# Single Replacements in a Nanobody Against an MSP Domain-Containing Protein

The target was an MSP domain-containing protein from Thermoprotei.

Target sequence: MGVPEISIERTRSGIRITNRSRDRVRIISVSLSYRYTVASTSSRSDQPYASRIGSEKSSLMRDLDPGSSIDIDFDLPEMLVSAEVVVERGKERHVVSRSFV

Starting nanobody sequence: EVQLVESGGGVVQPGGSLRLSCAASGFLRSNLNLYWYRQAAGIERELIAAISRGGTAKYVDSVKGRFTISRDNSENTMYLQMNSLRAEDTGLYYCARQRMGISDDWEPDETHLSWGQGTLVTVSS

The predicted pose of the binder on its target:
């Protein structure tokens, strides 16, 4: 079996994962990567802010029927840079990724 | 990095009231549920209340009608108003947050919660 067709779309509150395959799948986990800014604490810094990449992962373990979607909310949806979804069909696990930048 | 700090615990007689606060620092922009947990001596930490970003609350049966969870997103603060306190409410109370989760799902992903340090509530005559 090939990789199940799973779409990952940004929403106003996070992402939407849709099972576009013909098979029921299980969403094992979702990992979201996001950009954030921290203030510099150095008294000699010429750059008062620094950009960092964070990651949050959640174990979902949810079945998703063909054509169905799951919405995932996130604190900083506008700062999302990518998502990685681990999906299981039968006994095989696959990684589906999407960049939003 | 978000840090959670609980406050408002103390000693109170049965039938009394306390209001707990959970203040967050850092980049907390919760669009997710926030939680109160409690831990009595010798028992695993247990979920007692949850509140959504929109302010909808859910409670376990043992506190329903006596406890009220609320949140003030403009101050990054969550509250637990505890009324009609009983001896069995004695324990360490933790606030917790999840930065991501399934929309409209009340169940926390406990493997990825951020926790406060806890505030002690003692109900004793």
């Amino acid at each position: 079996m090939g990789v199940p067709e799973i779409s990952i779309e940004r929403t106003r509150s996070g992402i939407r994962i849709t099972n576009r395959s013909r098979d029921r799948v299980r969403i094992i986990s979702v990992s979201l990567s996001y950009r954030y800014t921290v203030a510099s604490t150095s008294s000699r810094s010429d750059q008062p802010y620094a950009s960092r990449i964070g990651s949050e992962k959640s174990s979902l373990m949810r079945d998703l029927d063909p054509g169905s979607s799951i919405d995932i909310d996130f604190d900083l949806p506008e700062m999302l840079v990518s998502a990685e979804v681990v999906v299981e069909r039968g006994k095989e696990r696959h990684v589906v990724s999407r960049s939003f930048v | 990095e978000v840090q959670l700090v609980e406050s408002g615990g103390g000693v109170v007689q049965p039938g009394g009231s306390l209001r707990l606060s959970c203040a967050a620092s850092g980049f907390l922009r919760s669009n997710l549920n926030l939680y109160w947990y409690r831990q009595a001596a010798g028992i695993e930490r247990e979920l007692i209340a949850a509140i959504s970003r929109g302010g909808t609350a859910k409670y376990v049966d043992s506190v329903k009608g006596r406890f009220t969870i609320s949140r003030d997103n403009s101050e990054n603060t969550m509250y637990l108003q505890m009324n009609s306190l009983r001896a069995e409410d004695t324990g360490l109370y933790y606030c917790a947050r999840q930065r991501m989760g399934i929309s409209d799902d009340w169940e926390p992903d406990e493997t990825h919660l951020s926790w406060g340090q806890g505030t002690l509530v003692t109900v004793s005559s």

All structures and binding effects described here were predicted by computation, and none was measured.

## 1. Gln98→Gly

Judged against the starting nanobody, the first baseline, the Gln98→Gly candidate's predicted hold on the target was far looser. Gln98, in the binder's CDR3 loop, had made no lasting contact with the target, yet with glycine there the complex could not be modelled reliably. Lost contacts did not explain this. Glycine gives a backbone unusual freedom, so it may have unsettled the loop's shape. Gln98 was kept.

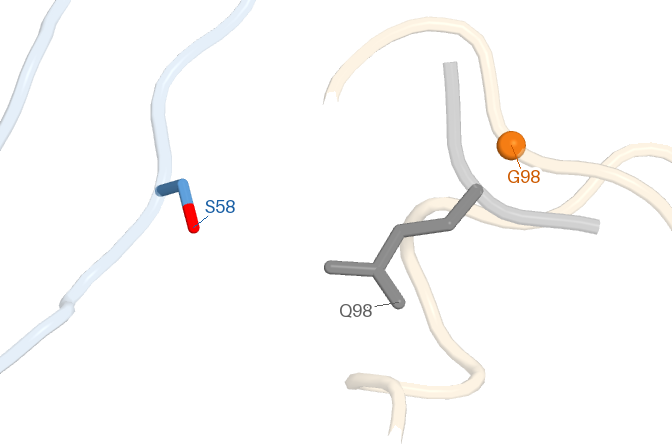
The binder's Gln98→Gly replacement is shown with target Ser58, with the old side chain in gray, the new residue in orange and the target in blue. Here and below, any dashes link polar atoms that lie close in one sampled model; the discussion ignores those that don't recur across predictions.

## 2. Glu107→Arg

The Glu107→Arg candidate showed essentially unchanged predicted binding. Neither residue at this CDR3 position engaged the target steadily, which probably explains why reversing the charge mattered so little. Elsewhere, binder Arg53 gained a salt bridge to target Asp73, while binder Arg99 lost its packing against target Glu56 and Asp75 and its salt bridge to the latter. The baseline stayed as it was.

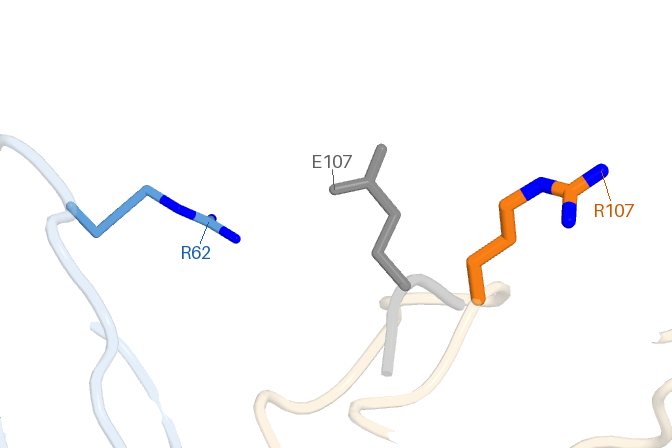
Glu107→Arg is shown with target Arg62.

## 3. Ile102→Asp

The Ile102→Asp candidate was expected to bind far less tightly than the baseline. In CDR3, Ile102 had rested against target Leu60, Arg62 and Ile70, whereas the aspartate version found no dependable placement. An acid might seem a good partner for that arginine, but the cost of stripping water from a charge beside leucine and isoleucine probably outweighed any attraction. The replacement was dropped.

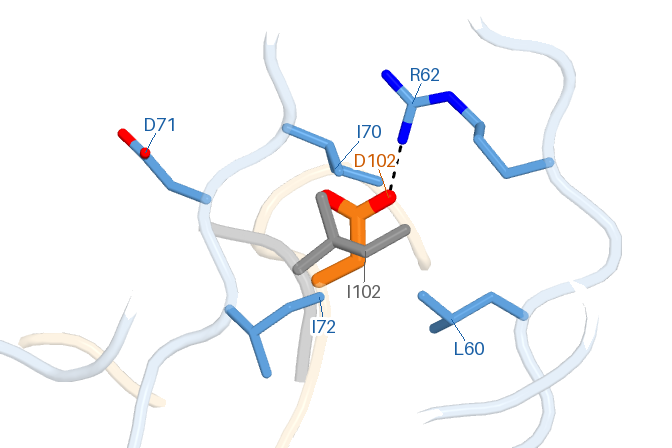
Ile102→Asp is shown among target Leu60, Arg62, Ile70, Asp71 and Ile72.

## 4. Met100→Lys

For binding to the target, Met100→Lys was predicted to be strongly unfavorable. This CDR3 methionine had lain against target Val30, Leu32, Glu56, Lys57 and Ser58, all on strands. With lysine, no convincing bound arrangement emerged. Lysine is similarly long and flexible, but its charged tip likely suited the target's valine and leucine poorly, even with a glutamate nearby. The baseline retained methionine.

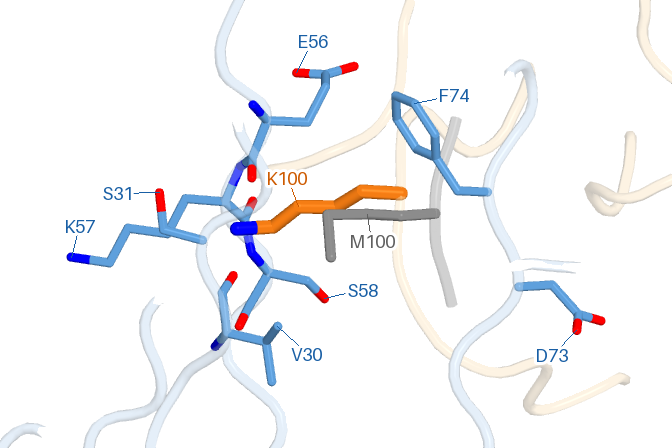
Met100→Lys is overlaid on the baseline's pose, with target residues including Val30, Glu56, Lys57, Ser58 and Phe74.

## 5. Met100→Leu

Compared with the baseline, the Met100→Leu candidate's modelled grip was neither firmer nor looser. Leucine kept the contacts with target Leu32, Glu56 and Ser58, gave up Val30 and Lys57, and reached Phe74. Binder His112 also settled against target Ser58, while binder Ser103 lost a hydrogen bond to the backbone of target Asp71. One nonpolar side chain apparently stood in for another in an even trade, and the replacement was not adopted.

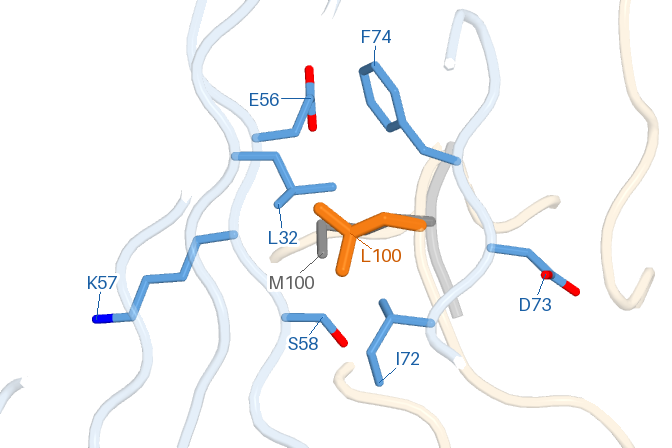
Met100→Leu is shown with target residues including Leu32, Glu56, Ser58 and Phe74.

## 6. Asn31→Lys

Asn31→Lys, in CDR1, left computed binding about the same. Asparagine had only grazed target Asp73, Phe74 and Asp75, and lysine found no steady partner. Binder Leu32 gained packing against target Asp75, while binder Arg99 lost its packing there and on target Glu56. Placing a positive charge near acids thus did not guarantee a salt bridge, perhaps because the flexible lysine could stay in water. Lysine was not carried forward.

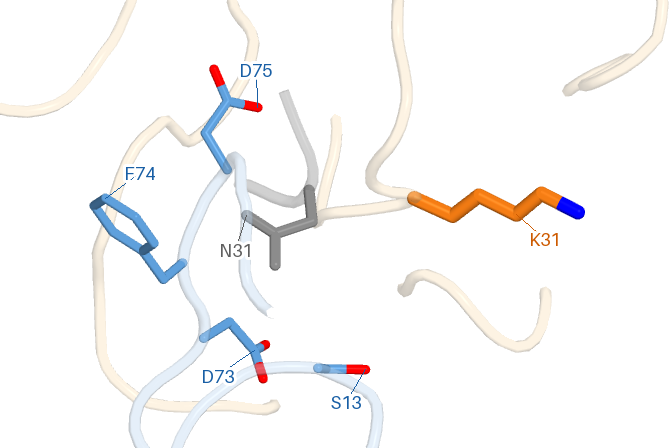
Asn31→Lys is shown with target Ser13, Asp73, Phe74 and Asp75.

## 7. Leu32→Asp

With Leu32→Asp in its CDR1, the nanobody was expected to bind less tightly than the baseline. The binder's leucine had leaned on target Asp73, whereas the new aspartate sat close to target Asp75. Repulsion between like charges, together with the lost packing, was the likely cause. The binder kept Leu32.

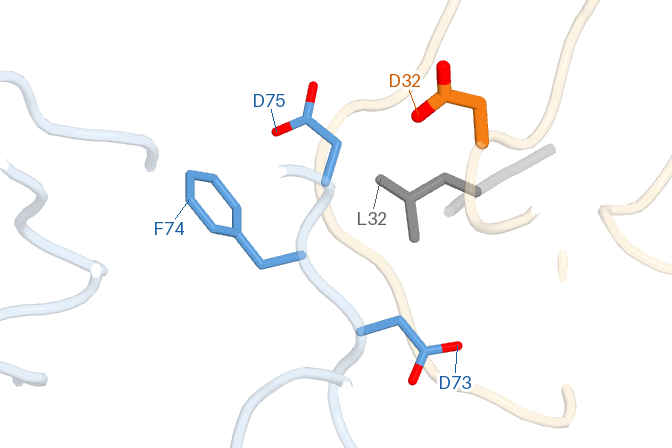
The binder's Leu32→Asp is shown with target Asp73, Phe74 and Asp75.

## 8. Arg99→Leu

The predicted effect of Arg99→Leu on binding was highly unfavorable. In the baseline, this CDR3 arginine formed salt bridges with target Glu56 and Asp75, hydrogen-bonded to target Tyr34, and packed against these residues and Phe74. Its backbone also paired with that of Asp75. The leucine candidate could not be placed on the target with any certainty. Being shorter and uncharged, leucine presumably could not span the acidic residues or supply the side-chain hydrogen bonding. Arg99 stayed.

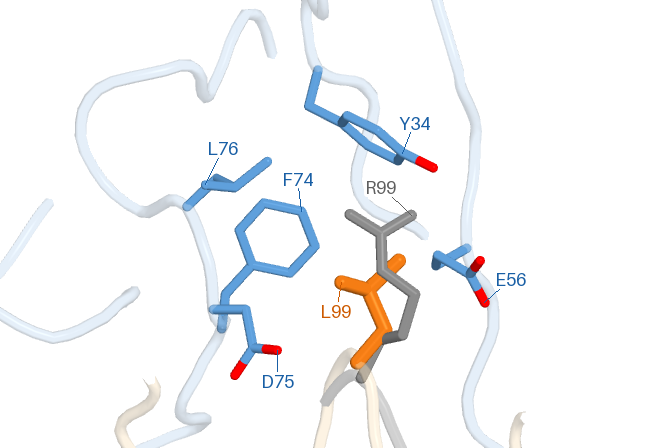
Arg99→Leu is shown with target Tyr34, Glu56, Phe74, Asp75 and Leu76.

## 9. Ser103→Tyr

Set beside the baseline, the Ser103→Tyr candidate had a looser predicted hold. Ser103, in CDR3, had nestled against target Asp71, hydrogen-bonding to its backbone and to target Asp73. With tyrosine, the binding geometry became uncertain. Both side chains carry a hydroxyl, but tyrosine holds it at the far end of a large ring, which probably did not fit where the two backbones ran so close. Serine was retained.

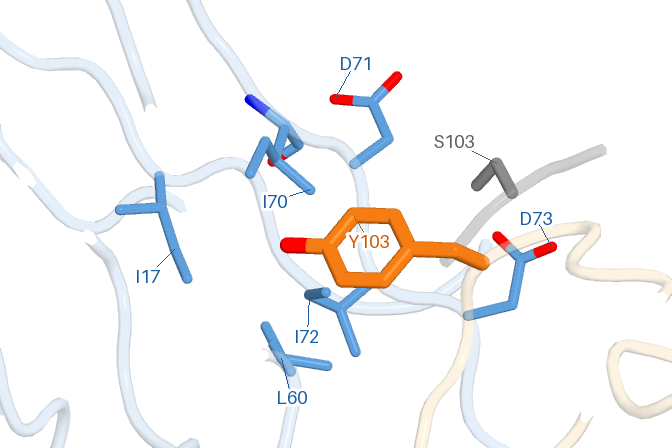
Ser103→Tyr is overlaid on the baseline's pose, with target residues including Ile70, Asp71, Ile72 and Asp73.

## 10. Ile102→Tyr

The Ile102→Tyr candidate showed much poorer predicted binding. Isoleucine's fit against target Leu60, Arg62 and Ile70 gave way to a complex with no well-defined arrangement. Tyrosine is uncharged, so charge alone could not account for both this result and the one with aspartate. Together they suggested a patch that preferred a compact, nonpolar side chain. The baseline kept Ile102.

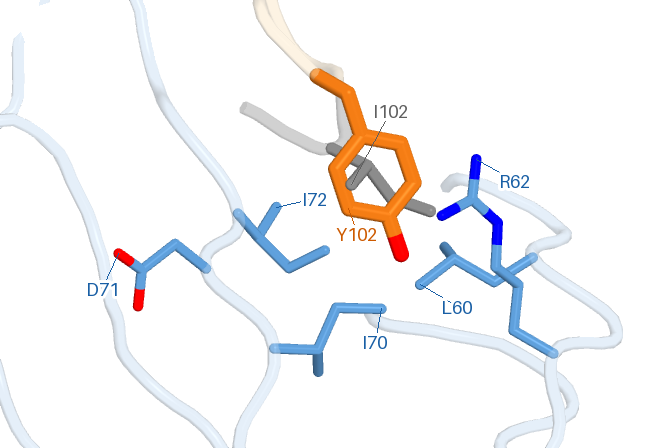
Ile102→Tyr is shown among target Leu60, Arg62, Ile70, Asp71 and Ile72.

## 11. Met100→Phe

The Met100→Phe candidate was expected to bind more tightly than the baseline. Phenylalanine preserved methionine's contacts with target Val30, Leu32, Glu56, Lys57 and Ser58, and added Ile72 and Phe74. Where leucine had traded some contacts for another, the broad ring appeared to fill this largely hydrophobic site more completely.

Elsewhere, binder Leu32 met target Asp75, binder Arg53 formed a salt bridge with target Asp73, and binder His112 met target Ser58. Binder Arg99 lost its packing on target Glu56 and its salt bridge to Asp75. Each of these shifts had also appeared in a neutral candidate, making the ring's own packing the likelier source of the gain. This candidate became the baseline.

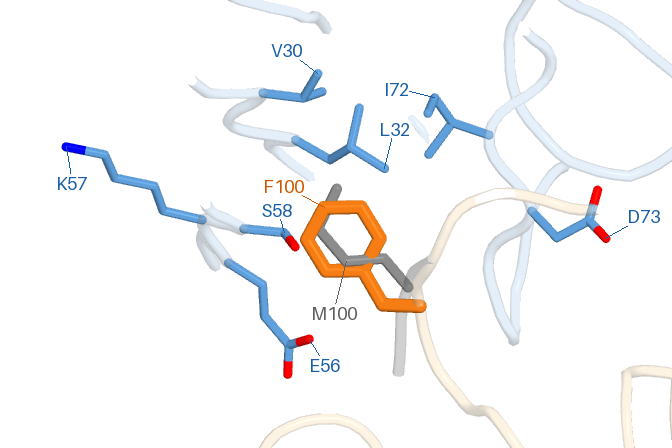
Met100→Phe is shown with target Val30, Leu32, Glu56, Lys57, Ser58, Ile72 and Asp73.

## 12. Ser30→Gly

Made on the new Phe100 baseline, Ser30→Gly had no appreciable predicted effect on binding. This CDR1 serine had only brushed target Phe74 and Asp75, and glycine made no persistent contact. Such a glancing touch apparently contributed little, and glycine was tolerated here as it had not been at binder position 98. Ser30 remained.

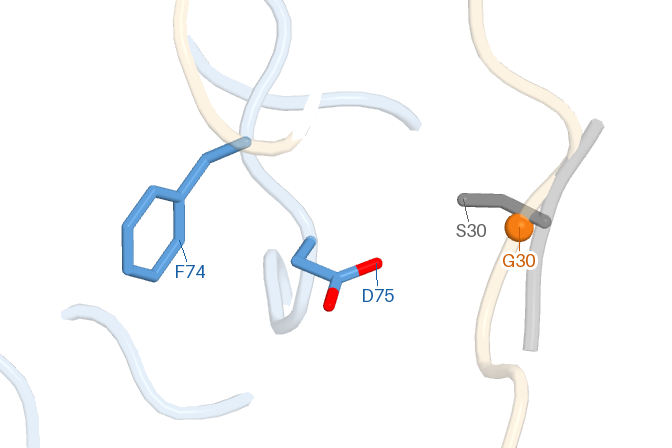
Ser30→Gly is shown with target Phe74 and Asp75.

## 13. His112→Gln

Judged against the baseline, the His112→Gln candidate's computed hold was far looser. In the Phe100 design, this CDR3 histidine hydrogen-bonded to the backbone of target Lys57 and rested on Ser58. Glutamine merely skimmed target Glu56, Lys57 and Ser58. Although it can form similar hydrogen bonds, it probably lacked the rigid, flat shape needed to bond and pack at once. Binder Arg29 also lost contact with target Leu76. The replacement was set aside.

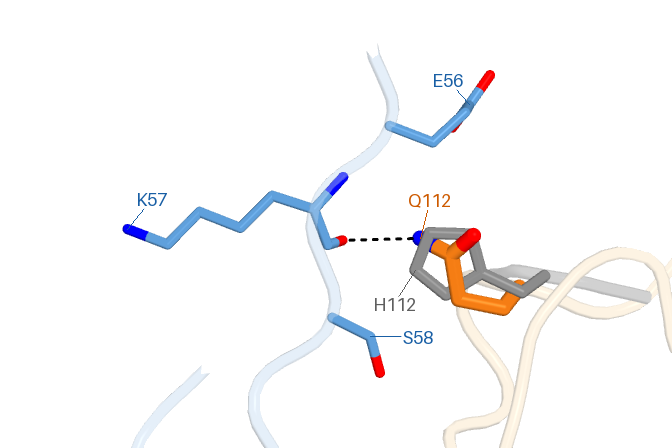
His112→Gln is shown with target Glu56, Lys57 and Ser58.

## 14. Ile102→Val

The Ile102→Val candidate showed about the same modelled binding as the baseline. Valine still lay against target Leu60 and Ile70, though it no longer reached Arg62, suggesting that the nonpolar contacts mattered most. Binder Arg29 again parted from target Leu76, so that loss alone was unlikely to explain the previous candidate's decline. Isoleucine stayed in the baseline.

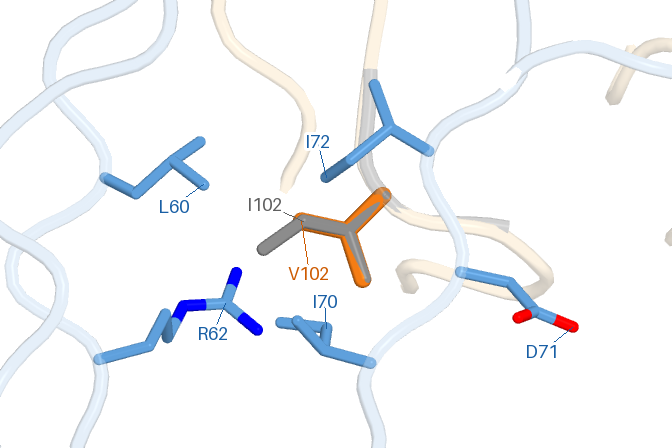
Ile102→Val is shown among target Leu60, Arg62, Ile70, Asp71 and Ile72.

## 15. His112→Pro

The His112→Pro candidate was expected to bind much more weakly than the baseline. Histidine had engaged target Lys57 and Ser58, but proline yielded no trustworthy model of the complex. Proline cannot donate a hydrogen bond, and its constrained backbone may also have distorted CDR3. Like the glutamine result, this pointed to a specific role for histidine, which was kept.

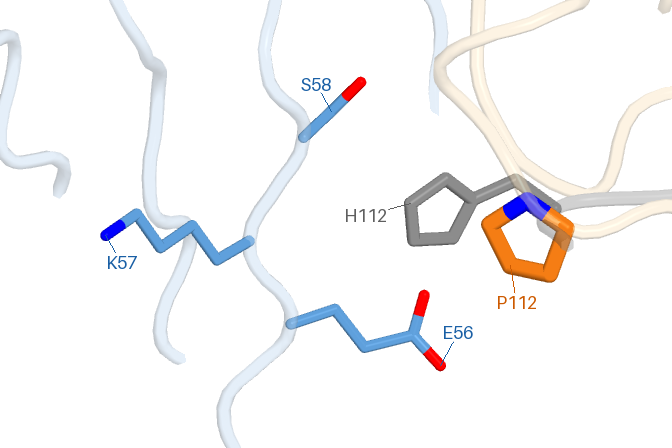
His112→Pro is overlaid on the baseline's pose, with target Glu56, Lys57 and Ser58.

## 16. Asp105→Glu

For target binding, Asp105→Glu was predicted to be neutral. Either acid at this CDR3 position formed a salt bridge with target Arg62, whose long, flexible side chain could presumably accommodate glutamate's extra length. The baseline kept Asp105.

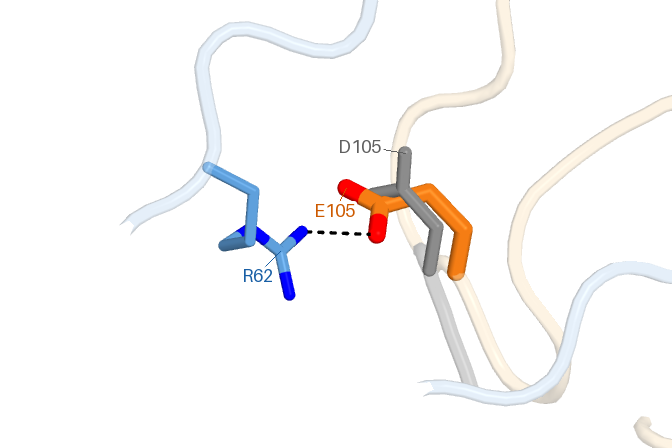
Asp105→Glu is shown with target Arg62.

## 17. Asn31→Ile

Relative to the baseline, the Asn31→Ile candidate's predicted hold was firmer. In the Phe100 design, Asn31 had no stable target contact, and isoleucine came only into faint contact with target Ser13, so the contacts did not explain the gain. The branched side chain may have steadied CDR1 in a way that lysine had not, although lysine was tried on the earlier baseline. The replacement was carried forward.

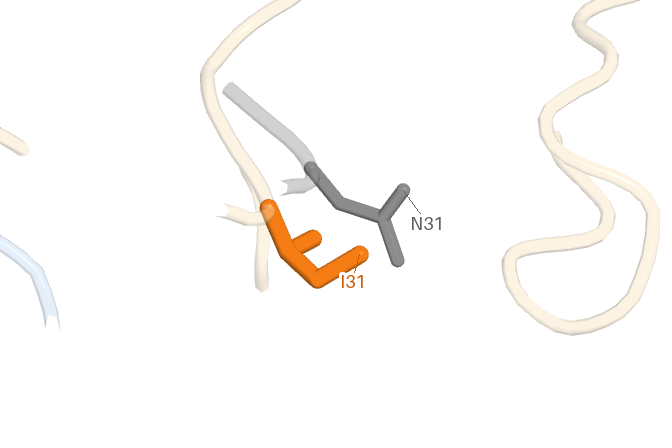
Asn31→Ile is shown alone, with no target residue close enough to be drawn.

## The final design and what the target wants

The best design combined Met100→Phe and Asn31→Ile. It was predicted to bind far better than the starting nanobody, with moderate confidence in the modelled interface.

Final nanobody sequence: EVQLVESGGGVVQPGGSLRLSCAASGFLRSILNLYWYRQAAGIERELIAAISRGGTAKYVDSVKGRFTISRDNSENTMYLQMNSLRAEDTGLYYCARQRFGISDDWEPDETHLSWGQGTLVTVSS

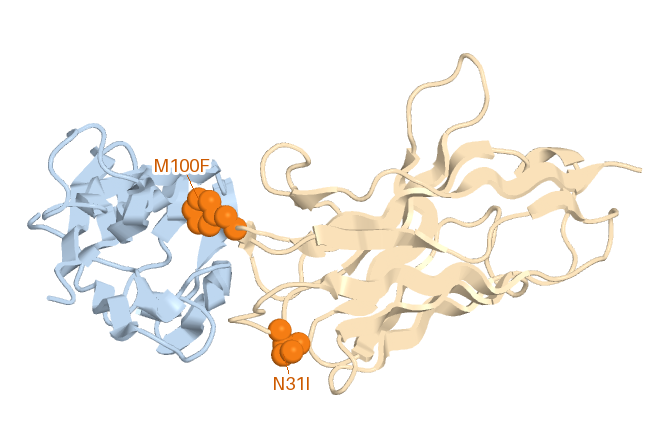
The whole final complex is shown with the target in pale blue, the binder in pale orange and the side chains that differ from the start as orange spheres.

The predictions favored a binder whose CDR3 ran alongside the target's Asp71 to Asp75 stretch, with binder Arg99, Gly101 and Ser103 making backbone hydrogen bonds to target Asp75, Asp73 and Asp71, respectively. Between them, binder position 100 called for a hydrophobic side chain, with phenylalanine the best of those tried. Position 102 suited a compact, branched one, isoleucine or valine, against target Leu60 and Ile70.

Around this core, the predictions preferred arginine at binder position 99 to reach target Glu56, a small serine at 103, and histidine at 112 beside target Lys57 and Ser58. Binder Arg29, Arg53 and Arg97 formed salt bridges with target Glu78, Asp73 and Asp75, respectively, though no replacement tested them. Binder Gln98 and Ile31 were favored despite little or no direct contact.

The changes to avoid, by these predictions, were charge at binder positions 100 and 102, bulky rings at 102 and 103, an acid at 32 facing the target's aspartates, glycine at 98, and loss of the binder's Arg99 or His112.